The target is a carrier domain-containing protein from Pseudomonadota, possibly just one domain of it. Its binding site is a mostly helical surface, with a hydrophobic middle and an acidic edge.

Target sequence: MNETIRDLLAKFGALPVTMDQIADDADLYAAGLSSFASVQLMLGIEDAFDIEFPDNLLNRKSFASIVAIEKTVGMILDSRKVA

Starting binder, a minibinder of 64 residues: SPKYEGMSDEETAEAMAKEFVPQYFAELRRNGESDERYSRETVFRKAKILLFNLLFPERAAAAQ

In silico complex, binder last:
């Protein structure tokens, strides 16, 4: 999961640093993630993990860090297994 | 931004989402990727929600 998210960030994030310079808990918006790059990243994550973010998770908190993305994606994947 | 002057927060997010949609599909075509996963309407809806919550966090907090 972590490596896939870092690959998507490298592809869509337009960040001024390499992915190995970003800690898992680093604030991505403070690192330079733009609003349009956030939307591109969100759609890329949905495609890569074959998920859809529920509307109430389409917010800054869900995409604020690699850890936040991993947590949110994991919750969505777990909800499909239960359903 | 003077581009969105006189718009409500919701209208601003909508205008930005309208700008995003063609860029998203253009990027897919540029990369040789399939554009079958989402309709334009679906990309617009998702983009508008996320953009609103990113650009106007005080209103997003009040709306949640």
């Amino acid at each position: 999961m972590n490596e896939t998210i870092r690959d998507l960030l490298a592809k869509f994030g337009a960040l001024p640093v390499t992915m190995d310079q970003i800690a898992d808990d680093a604030d991505l918006y403070a690192a330079g993630l733009s609003s349009f790059a956030s939307v591109q990243l969100m759609l890329g994550i949905e495609d890569a993990f074959d998920i859809e973010f529920p509307d109430n998770l389409l917010n800054r908190k869900s995409f604020a860090s690699i850890v936040a993305i991993e947590k949110t994606v994991g919750m969505i994947l777990d909800s499909r297994k239960v359903a | 931004s003077p581009k969105y002057e006189g718009m409500s927060d919701e209208e601003t997010a909508e205008a930005m989402a309208k700008e995003f949609v063609p860029q998203y599909f253009a990027e897919l075509r540029r990369n040789g990727e399939s554009d079958e996963r989402y309709s334009r309407e679906t990309v617009f809806r998702k983009a508008k929600i996320l953009l609103f919550n990113l650009l106007f966090p005080e209103r997003a907090a009040a709306a949640q």

The binder's first helix lies against target F36, V39, Q40 and L43, and the loop after it reaches target E46, D47 and D50. The second helix covers a patch around target V39, M42, L58 and F63. All structures and outcomes here come from computer predictions, not from measurements. Each candidate is built on the running best, at first the starting design, and compared with it.

The first candidate changes the second helix: R to E at position 45, K to R at position 46 and L to I at position 51. Binder R45 and K46 form salt bridges with target D55 and E46 respectively, while L51 rests on target S35, F36 and V39. The variant is predicted to associate about as readily as the running best, which stays. The D55 bridge and S35 contact disappear, while R46 keeps its bridge, touches target M42 and L58, and hydrogen-bonds to the target's F53 backbone. Gains and losses may cancel.

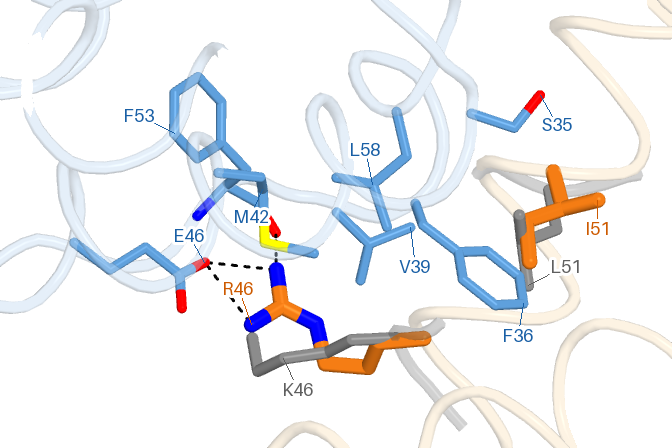
K to R at position 46 and L to I at position 51 near target F36, V39, E46 and F53, with old side chains gray, new ones orange and target residues blue. Dashes in these pictures mark polar contacts in a single prediction; some don't hold up in repeat predictions, and the text doesn't count them.

Next comes E to S at position 33, where the loop glutamate pairs with target K11. Predicted binding parallels that of the running best, so the replacement is dropped. Serine makes no lasting contact, suggesting that this salt bridge contributes little, as is common for charges exposed to water.

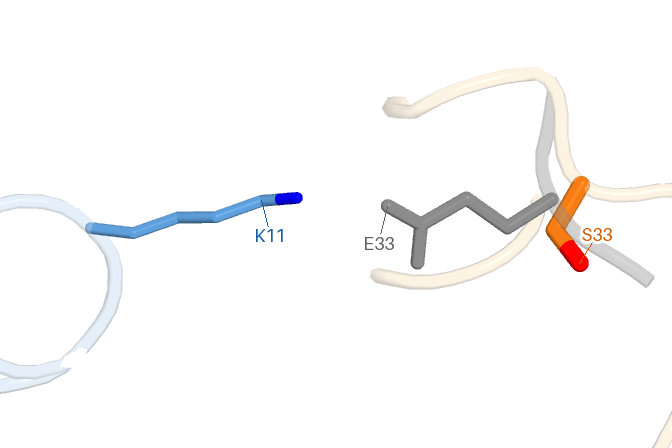
E to S at position 33, with target K11.

Now take Q to I at position 23, E to Q at position 33 and L to Q at position 54. Binder Q23 touches target F36, E33 pairs with target K11, and L54 meets target Y29, S35 and R60. Given these replacements, the binder is expected to bind much the same, and none is kept. I23 still touches F36 and the K11 bridge is lost. Q54 hydrogen-bonds to target Y29 and S38, which may explain why a polar group is tolerated there.

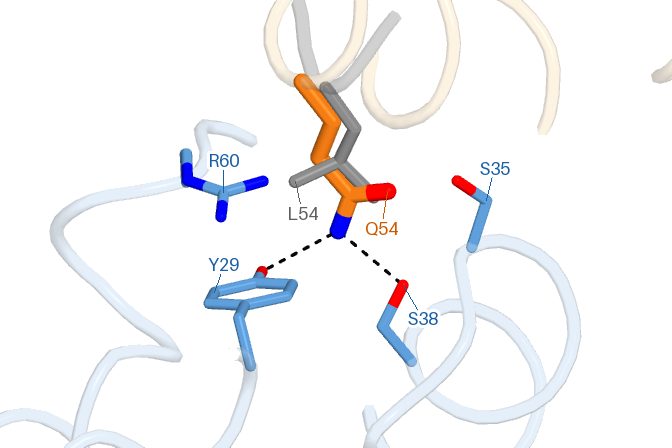
L to Q at position 54, with target Y29, S35, S38 and R60.

Another candidate combines F to Y at position 20 with K to G at position 46. In the first helix, F20 lies against target F36, V39, Q40 and L43, while K46 supplies the bridge to target E46. The variant is predicted to associate less readily and is set aside. Y20 keeps its neighbors and hydrogen-bonds to Q40, but G46 loses the bridge, and binder Q23 leaves target F36. Glycine, which also tends to destabilize helices, is the likelier cause, though neither replacement is tested alone.

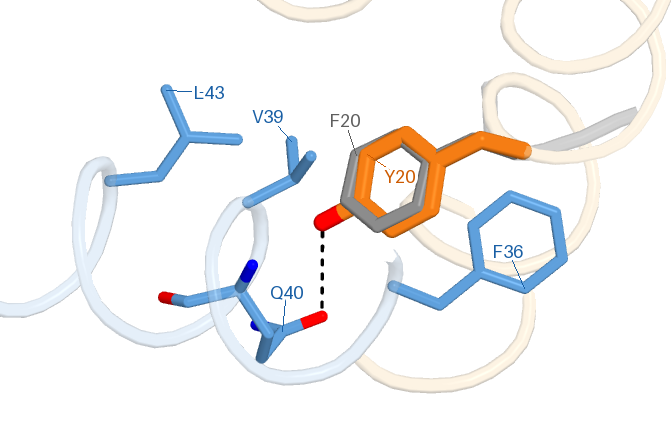
F to Y at position 20, with target F36, V39, Q40 and L43.

Consider E to L at position 19 with L to T at position 50. Binder E19 only grazes target F36, whereas L50 sits among target S38, V39, M42, L58, N59 and F63. Modelled binding roughly matches the running best, which stands. The small, polar T50 retains only V39, while L19 settles against F36. New hydrophobic contact on one helix may offset the loss on the other.

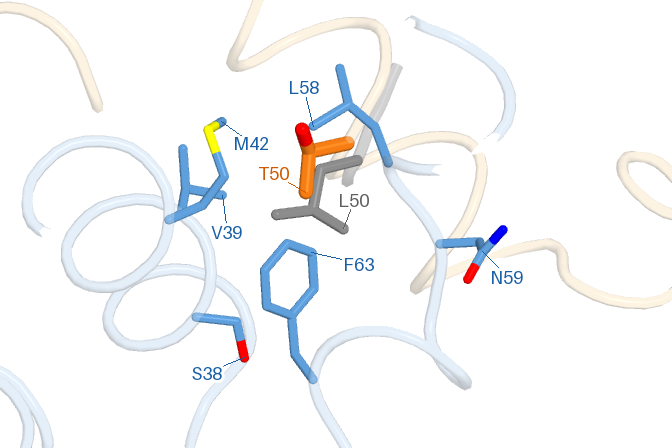
L to T at position 50, with target V39, M42, L58 and F63.

The next replacements are N to Q at position 31 and L to V at position 51. Binder N31 brushes target K11, and L51 covers target S35, F36 and V39. With this pair, the binder is expected to bind about the same, and neither is adopted. Q31 lightly touches target K11 and F12, and the shorter V51 scarcely reaches V39. The contacts do not explain why the lost packing costs so little.

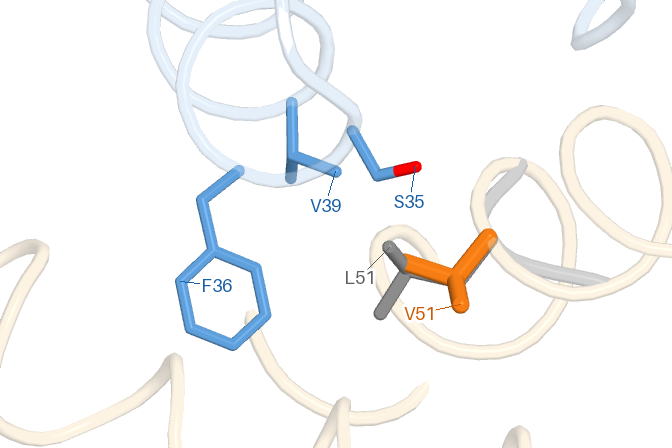
L to V at position 51, with target S35, F36 and V39.

Now try L to F at position 50 and L to N at position 55. Binder L50 occupies the patch around target M42, L58 and F63, and L55 skims target S35. This variant is predicted to associate more readily and becomes the running best. Both new residues keep the old neighbors. The larger aromatic ring plausibly fills the hydrophobic patch more fully, although N55 may contribute.

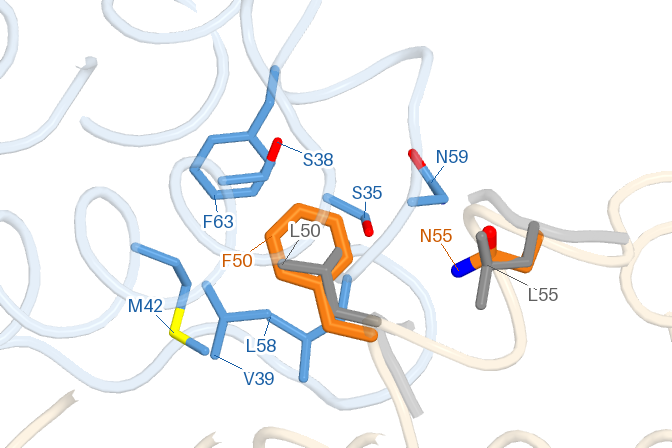
L to F at position 50 and L to N at position 55, with target S35, M42, L58 and F63.

The following candidate has F to L at position 50 and L to I at position 51. Binder F50 sits in that same patch, with L51 on target S35, F36 and V39. Its predicted binding underperforms the running best, so F50 and L51 stay. L50 reaches the same residues with less bulk, and I51 loses S35. Since I51 was tolerated in the first candidate, losing the ring is the likelier cause.

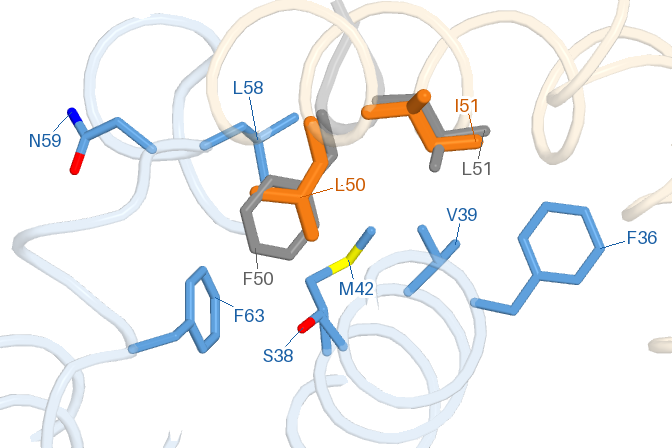
F to L at position 50 and L to I at position 51, with target F36, V39, M42 and F63.

Next are Q to R at position 23, D to N at position 35 and K to R at position 46. Binder Q23 touches target F36, D35 in the loop has no stable partner, and K46 now meets target L43 as well as E46. So altered, the binder is expected to bind much as before, and the running best holds. R23 hardly reaches F36 and N35 stays unengaged. R46 bonds to the target's F53 backbone, but binder R37 loses its bond to the target's I51 backbone, perhaps an even trade.

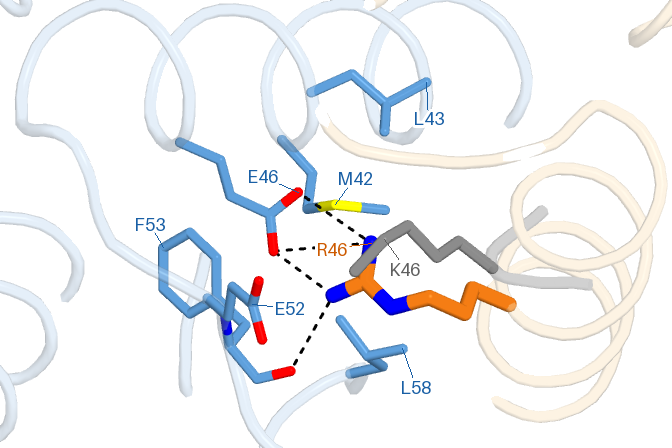
K to R at position 46, with target M42, L43, E46 and F53.

K to R at position 46 then comes alone, replacing the lysine that contacts target L43 and E46. Computed binding parallels the running best, so lysine stays. Arginine keeps the salt bridge and exchanges the L43 contact for a hydrogen bond to the target's F53 backbone. Either positive side chain seems to serve.

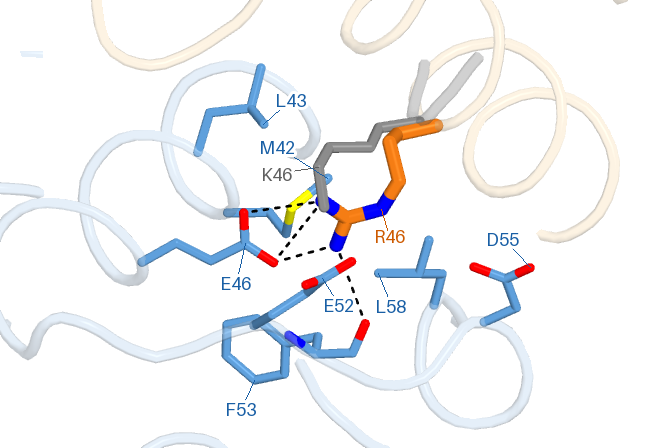
K to R at position 46, with target L43, E46, F53 and D55.

Another candidate joins D to P at position 9, K to R at position 46 and K to R at position 48. Of the old residues, only K46 steadily contacts the target, at L43 and E46. Given all three, the binder is predicted to bind better, and it becomes the running best. R46 engages target M42, E46 and the F53 backbone, while P9 and R48 make no lasting contact. Because R46 alone made little difference, the others probably matter, perhaps by steadying the binder's helices, but the contacts do not show how.

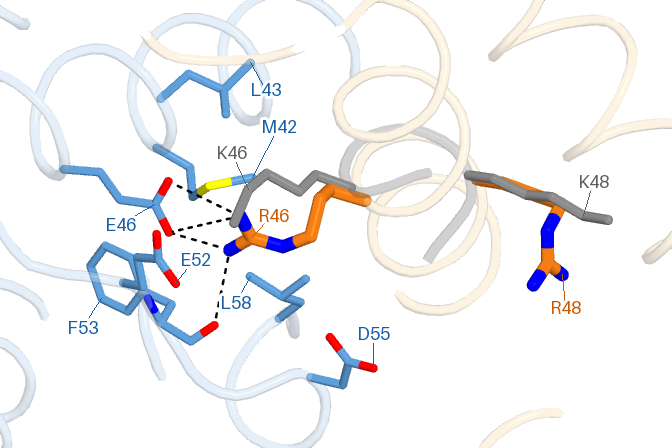
K to R at positions 46 and 48, with target M42, E46 and F53.

Now take R to A at position 45, where the arginine pairs with target D55. The variant is predicted to associate more readily and is carried forward. Alanine has no steady partner, but elsewhere binder E27 and L28 reach target F12 and Y24 gains a backbone hydrogen bond with target Q40, while a few contacts with target L43 and E46 lapse. The small, helix-favoring residue may let the binder settle differently. Removing the bridge is probably not the whole reason, since glutamate here, alongside other replacements, brought no gain.

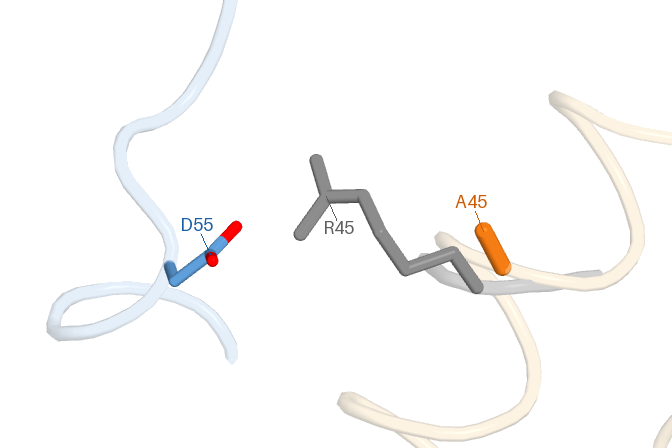
R to A at position 45, with target D55.

Consider M to Y at position 16 and I to F at position 49. Binder M16 rests on target F36, and I49 on target D55 and L58. Predicted binding falls short of the running best, and both are discarded. The rings keep the same partners, but binder V43 loses target L43, and binder E33 approaches the like-charged target D47. The added bulk may shift the fit, though neither ring can be singled out.

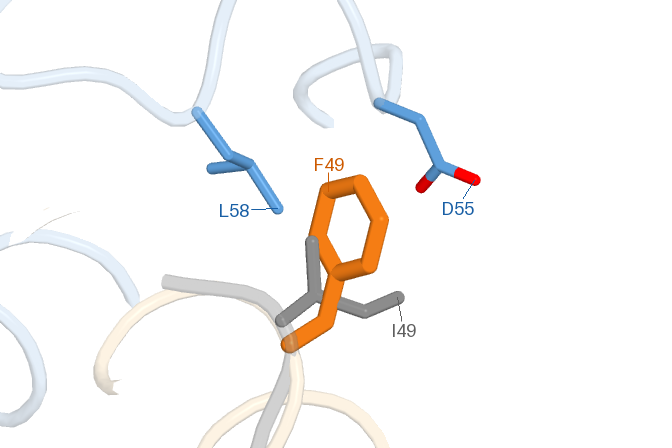
I to F at position 49, with target D55 and L58.

F to L at position 50 and L to I at position 51 return on the updated running best, where F50 still occupies its patch and L51 meets target S35, F36 and V39. With this pair, the binder is expected to bind worse, and neither is kept. L50 keeps the ring's neighbors, I51 loses S35, and binder Y24 loses its bond to target Q40. A new hydrogen bond from binder N55 to target S35 apparently cannot make up for thinner packing.

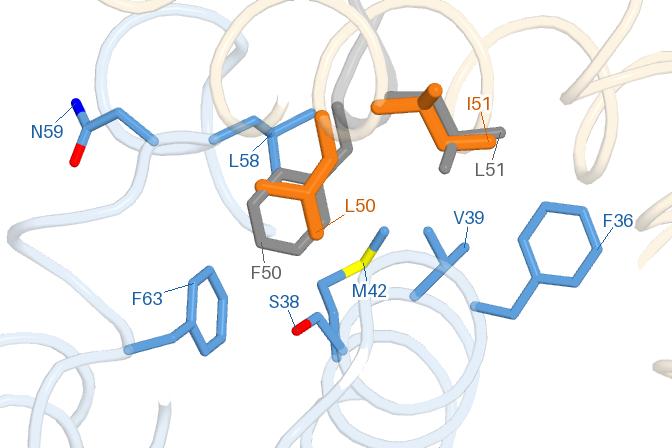
F to L at position 50 and L to I at position 51, with target F36, V39, L58 and F63.

Next come Y to M at position 24, R to S at position 30 and F to Q at position 50. Binder Y24 engages target Q40 and L43, R30 has no stable partner, and F50 covers the hydrophobic patch. The variant is predicted to associate far less readily and is rejected. M24 keeps only L43, S30 is unengaged, and binder E27 and L28 leave target F12. Q50 bonds to the target's N59 backbone but loses target S38 and M42. Burying an amide among hydrophobic residues is probably costly, though all three replacements may contribute.

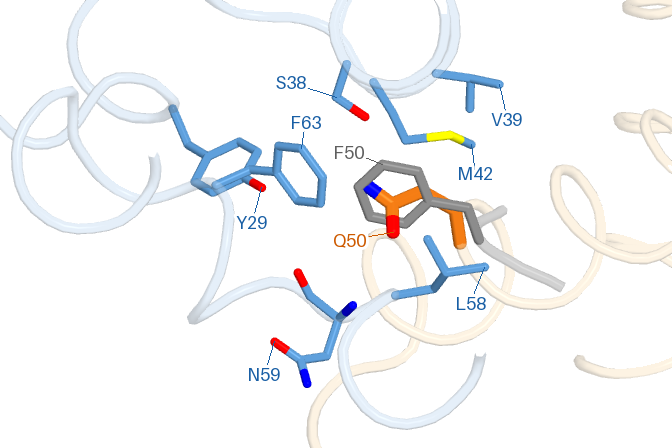
F to Q at position 50, with target V39, M42, L58, N59 and F63.

R to S at position 30 is also tried alone, removing a first-helix arginine with no lasting target contact. Its modelled binding underperforms the running best, so arginine stays. Serine has no partner either, yet binder Y24 loses its bond to target Q40, L28 leaves target F12, and V43 leaves target L43, while a few other contacts form. The effect seems indirect, perhaps because serine supports a helix less well.

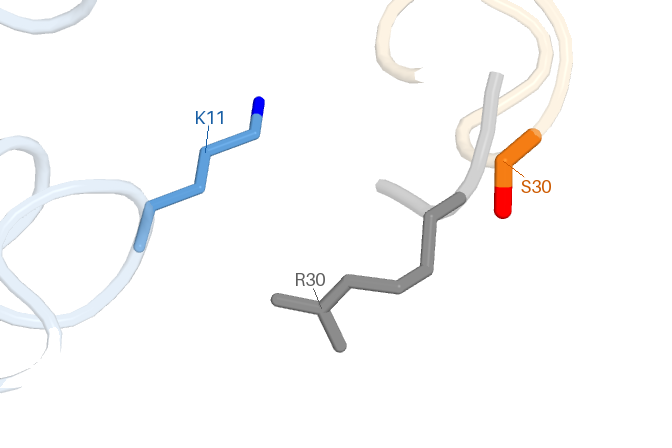
R to S at position 30, with target K11.

The best design overall is the one produced by R to A at position 45. It differs from the start by carrying P9, A45, R46, R48, F50 and N55, and it is predicted to bind far better, with a confidently modelled interface.

Final sequence: SPKYEGMSPEETAEAMAKEFVPQYFAELRRNGESDERYSRETVFARARIFLFNLNFPERAAAAQ

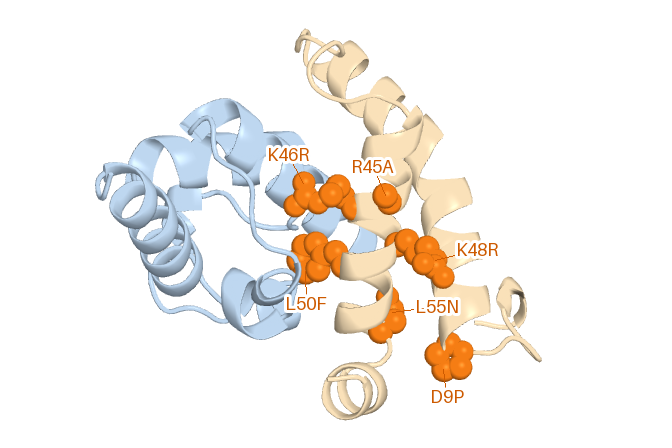
The whole final complex, with the target pale blue, the binder pale orange and side chains that differ from the start as orange spheres.

For this target, the predictions favor a large hydrophobic side chain at binder position 50, with phenylalanine the best supported, against target V39, M42, L58 and F63. Binder I49, L51 and L54 surround it with aliphatic packing. On the first helix, M16, F20 and Y24 provide nonpolar and aromatic surface across target F36, V39, Q40 and L43, while E27 and L28 reach target F12. The acidic edge suits positive charge: lysine or arginine at binder position 46 for target E46, and binder R37 for target D47 and D50.

Not every salt bridge is worth keeping, since the one from binder position 33 appears dispensable and alanine is favored over arginine at position 45. The predictions disfavor serine at binder position 30, even without a direct contact. With less certainty, because the replacements came in groups, they also disfavor glycine at position 46, glutamine at position 50, losing the ring at position 24 or 50, and adding rings at positions 16 and 49 together.